The target was prefoldin subunit alpha 2 from Methanocaldococcus jannaschii.

Target sequence: MVNEVIDINEAVRAYIAQIEGLRAEIGRLDATIATLRQSLATLKSLKTLGEGKTVLVPVGSIAQVEMKVEKMDKVVVSVGQNISAELEYEEALKYIEDEIKKLLTFRLVLEQAIAELYAKIEDLIAEAQQTSEEEKAEEEENEEKAE

Starting binder sequence: MSERKKRLLRDVAESFKDTVKAALPLAQEFGAEGSPLLGVVREFLEALKRNYLGFKGAYEEIAEEAGDSDAIIDEYVEQTEDYFDQAQRVLDEA

All structures and outcomes here were predicted by computer, and none was measured in an experiment.

## Trial 1: F16Y, V40R

The binder carrying F16Y and V40R came out ahead of the start in the prediction and became the incumbent. On helix 1, Y16 lay against target Q18, as phenylalanine had. On helix 2, the longer R40 traded target L29 for R28, despite their like charges. Binder T19 also gained a hydrogen bond to target Q18. Neither mutation could be credited alone.

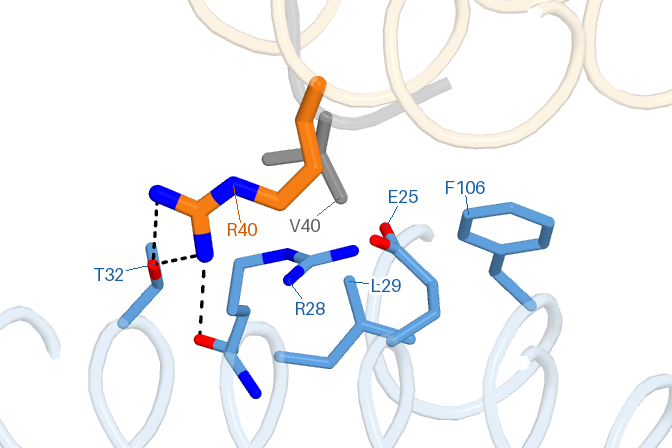
V40R with target E25, R28, L29, T32 and F106, showing the old side chain in gray, the new in orange and target residues in blue. These views use one predicted model apiece and draw its polar contacts as dashes; the text goes by what most predictions agree on, which may be fewer bonds.

## Trial 2: Y16N, F30E, G34L

Y16N, F30E and G34L were strongly disfavored by the calculation. In the incumbent, Y16 met target Q18, F30 met target F106, and loop residue G34 grazed target V79 to Q81. The variant could not be placed reliably, so lost aromatic packing and a less flexible loop were only possible explanations.

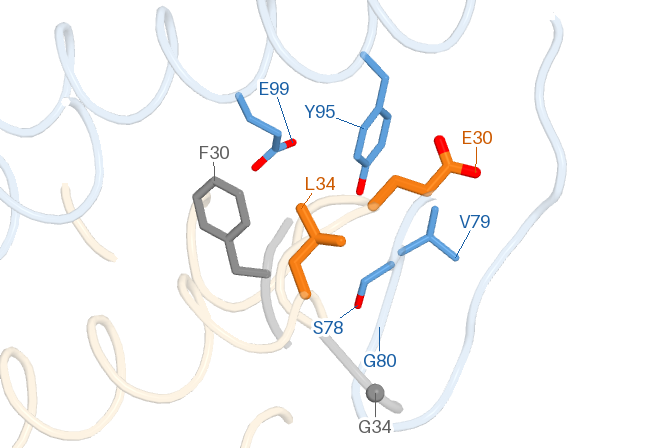
G34L and F30E near target S78, V79, G80, Y95 and E99, with the old binder laid onto the new pose.

## Trial 3: L48F, A58Q

L48F and A58Q made the design far more likely to bind, by the model, and both were carried forward. On helix 2, L48 had made no consistent contact, whereas the larger F48 reached target Q18 and L22. Position 58 had no lasting contact in either form, making the new ring the likelier cause, although it was not tested alone.

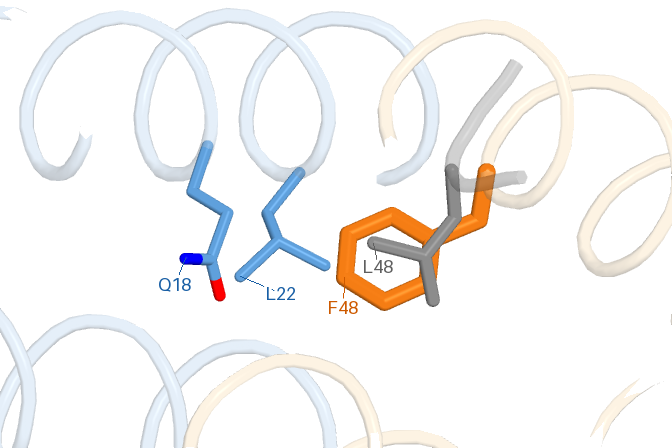
L48F with target Q18 and L22.

## Trial 4: S35Y, R40E

S35Y with R40E came out about level in the prediction, and the incumbent stayed. Loop residue S35 had only brushed target E99, while Y35 rested against target V79, G80 and Q81. E40 replaced repulsion from target R28 with a salt bridge and hydrogen-bonded to target T32, but approached the target's acidic E25, perhaps exchanging one charge conflict for another.

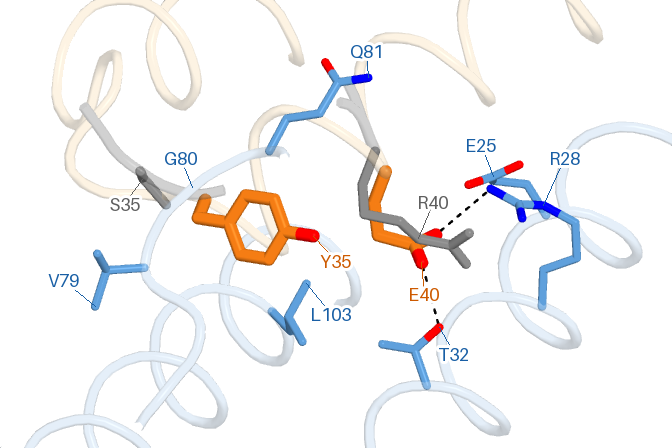
R40E and S35Y with target E25, R28, T32, V79, G80 and Q81.

## Trial 5: R4N, F30E, F44Y

R4N, F30E and F44Y fell far behind the incumbent in the prediction. R4 had formed a salt bridge with target E127, F30 had touched target K102, and F44 had nestled among target L22, E25, F106 and L110. No trustworthy arrangement emerged for the variant. Burying a hydroxyl at position 44 may have been costly, but F30E, shared with trial 2, was also suspect.

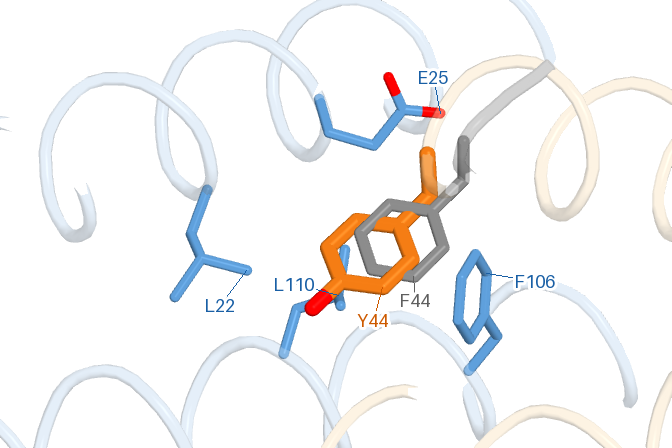
F44Y with target L22, E25, F106 and L110.

## Trial 6: S2Y, L37Q

The calculation disfavored S2Y with L37Q. Y2 lost the serine's hydrogen bond to target D7, and Q37 kept target L103 but lost K102, leaving a polar amide against a hydrophobic side chain. Binder R4's salt bridge to target E127 also disappeared. Either mutation could have been responsible.

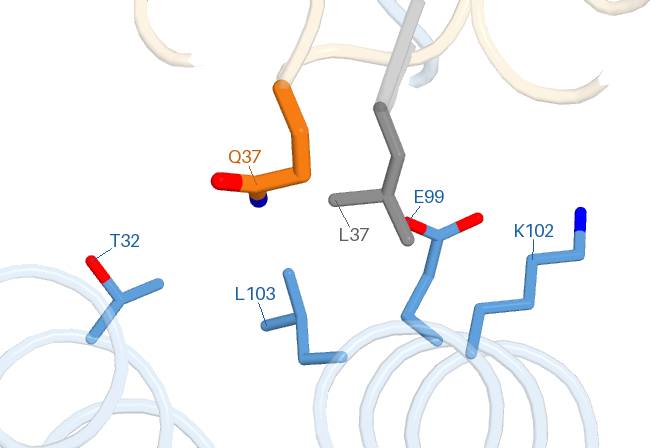
L37Q with target T32, E99, K102 and L103.

## Trial 7: P36N, R40Y

With P36N and R40Y, the design was about as likely to bind, by the model, and neither was kept. N36 retained proline's contact with target V79 and added hydrogen bonds to target Y95, E99 and the backbone of S78 and G80. Y40 left target R28 for T32 and L103. The new hydrogen bonds may only have repaid the cost of shedding water.

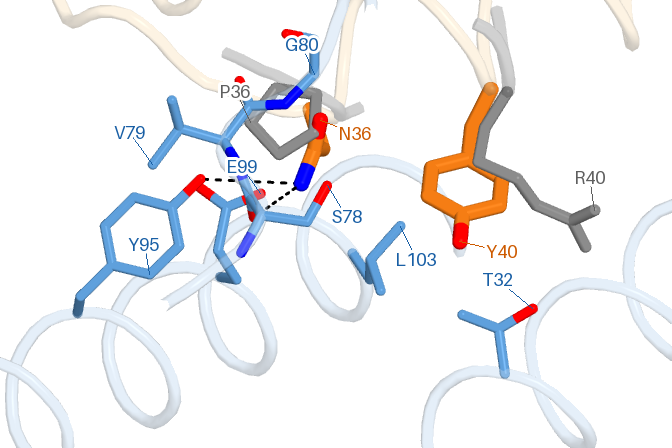
P36N and R40Y with target T32, S78, V79, G80, Y95, E99 and L103.

## Trial 8: K5R, F30Y, L37A

K5R, F30Y and L37A were favored by the calculation and entered the incumbent together. R5 preserved lysine's salt bridges to target D7 and E10. Y30 stayed against target K102 and added a hydrogen bond to its backbone, while the smaller A37 kept target K102 but released L103. No mutation's share of the gain was isolated.

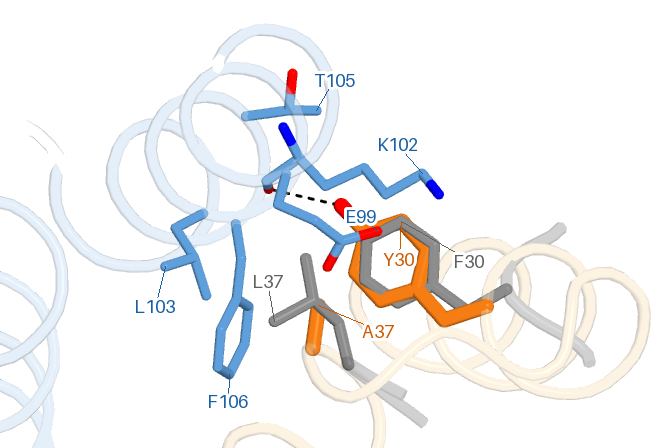
L37A and F30Y with target E99, K102, L103, T105 and F106.

## Trial 9: G34T, V41L, F44L

G34T, V41L and F44L left the design far less likely to bind, by the model. T34 reached target G80 and Q81, and L41 met target F106 as valine had. L44, however, lost target L22 and L110, suggesting that leucine underfilled this hydrophobic patch. Flanking T34, binder E33 and S35 also lost their polar links to target K102 and E99.

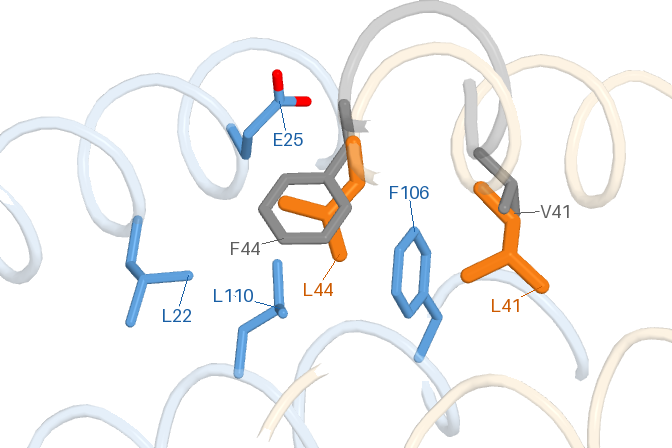
F44L and V41L with target L22, E25, F106 and L110.

## Trial 10: Y16G, P36I, A37Y

The prediction put Y16G, P36I and A37Y far behind. Previously, Y16 had contacted target Q18, P36 target V79 and E99, and A37 target K102. The new complex was too uncertain to interpret. Glycine could have destabilized helix 1, or tyrosine crowded the start of helix 2.

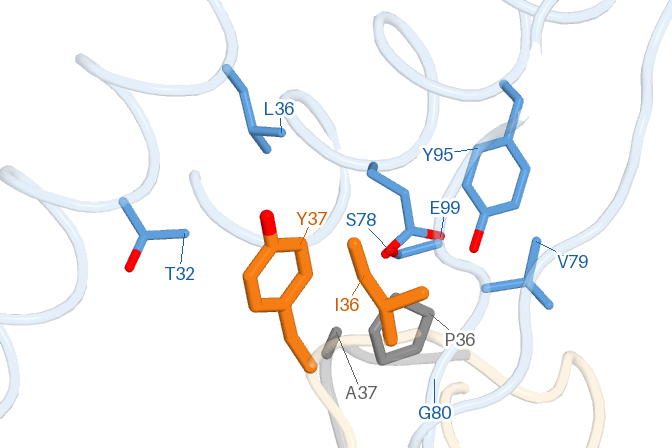
P36I and A37Y with target T32, L36, V79, Y95 and E99.

## Trial 11: Y30F, R40V, Q88E

Y30F, R40V and Q88E were neither favored nor disfavored by the calculation, so the incumbent stood. F30 still touched target K102, without the hydrogen bond. V40 kept target L103 and F106 while shedding both arginine's salt bridge to target E25 and its repulsion from R28, changes that may have cancelled. Position 88, on helix 3, remained outside the interface.

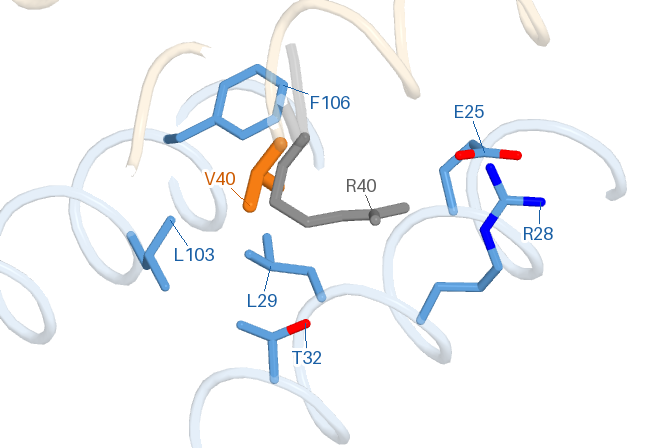
R40V with target E25, R28, L29, T32, L103 and F106.

## Trial 12: Y30F, N51Q

Y30F and N51Q roughly tied with the incumbent in the prediction and were not retained. Q51 preserved asparagine's hydrogen bond to the backbone of target A17. F30 again kept its contact with target K102, suggesting that the ring mattered more than the hydroxyl.

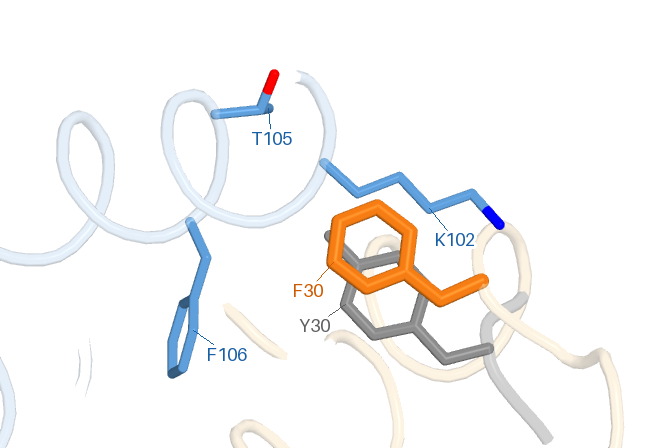
Y30F with target K102, T105 and F106.

## Trial 13: R4H, Y30Q

The R4H and Y30Q variant was less likely to bind, by the model. The shorter, largely neutral H4 still touched target E4 but lost arginine's salt bridges to target E4 and E127. Q30 hydrogen-bonded to target K102 through its own backbone but lacked the ring's packing. Both losses plausibly contributed.

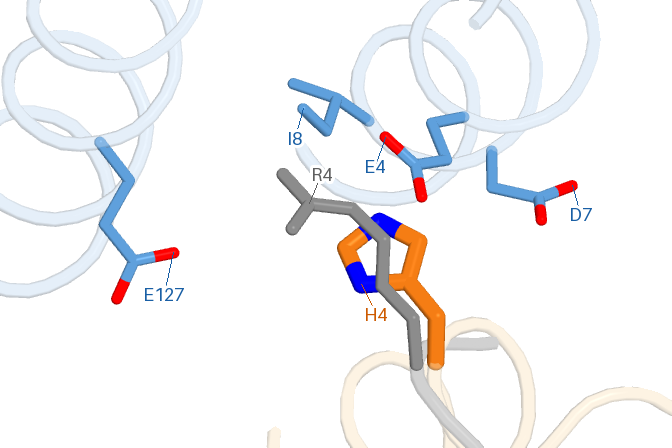
R4H with target E4, D7, I8 and E127.

## Trial 14: V12L, A23L

V12L and A23L came out about even in the prediction and were not kept. L12 held target A14 and Y15 but lost A11. L23 lay against target F106 and V109, where alanine had only skimmed V109. The extra hydrophobic bulk on helix 1 brought no evident net benefit.

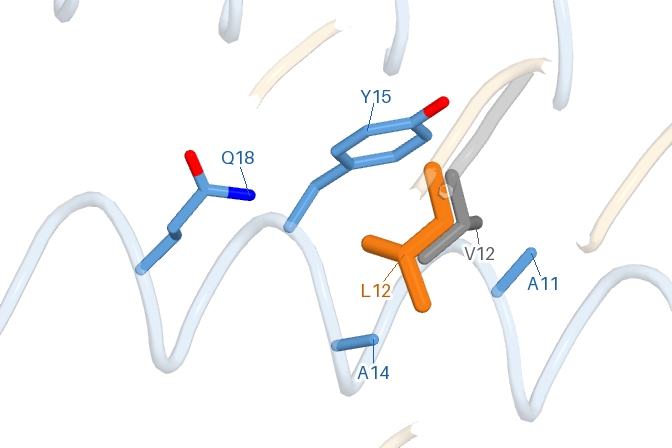
V12L with target A11, A14, Y15 and Q18.

## Final design

The best design was that of trial 8, far ahead of the start in the prediction and with a confidently modelled interface. It carried K5R, F16Y, F30Y, L37A, V40R, L48F and A58Q.

Final sequence: MSERRKRLLRDVAESYKDTVKAALPLAQEYGAEGSPALGRVREFLEAFKRNYLGFKGQYEEIAEEAGDSDAIIDEYVEQTEDYFDQAQRVLDEA

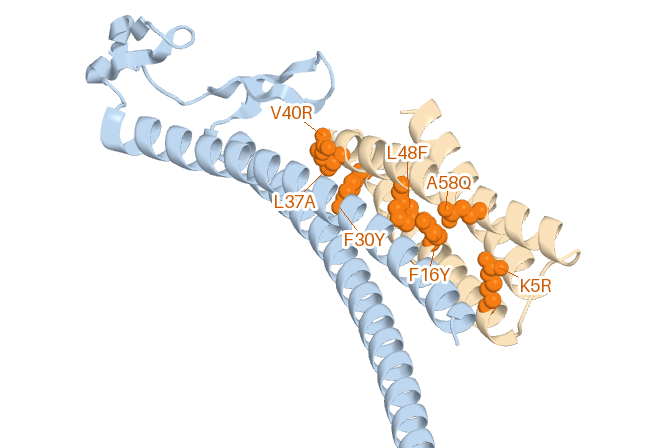
The final complex, with the target pale blue, the binder pale orange and side chains that differ from the start as orange spheres.

The predictions favored basic side chains at binder positions 4 and 5, facing target E4, D7, E10 and E127. They also favored aromatic rings along the interface: binder F44 against the target's hydrophobic L22, F106 and L110, binder F48 and Y16 beside target Q18, and tyrosine or phenylalanine at position 30 against target K102. Position 40, near opposite target charges, accepted varied chemistry, and extra contacts from positions 35 and 36 brought no clear gain.

The changes to avoid, each seen only in combination, included removing the charge at binder position 4, removing the ring at 16 or 30, placing glutamine or tyrosine at 37, and replacing F44 with leucine or tyrosine.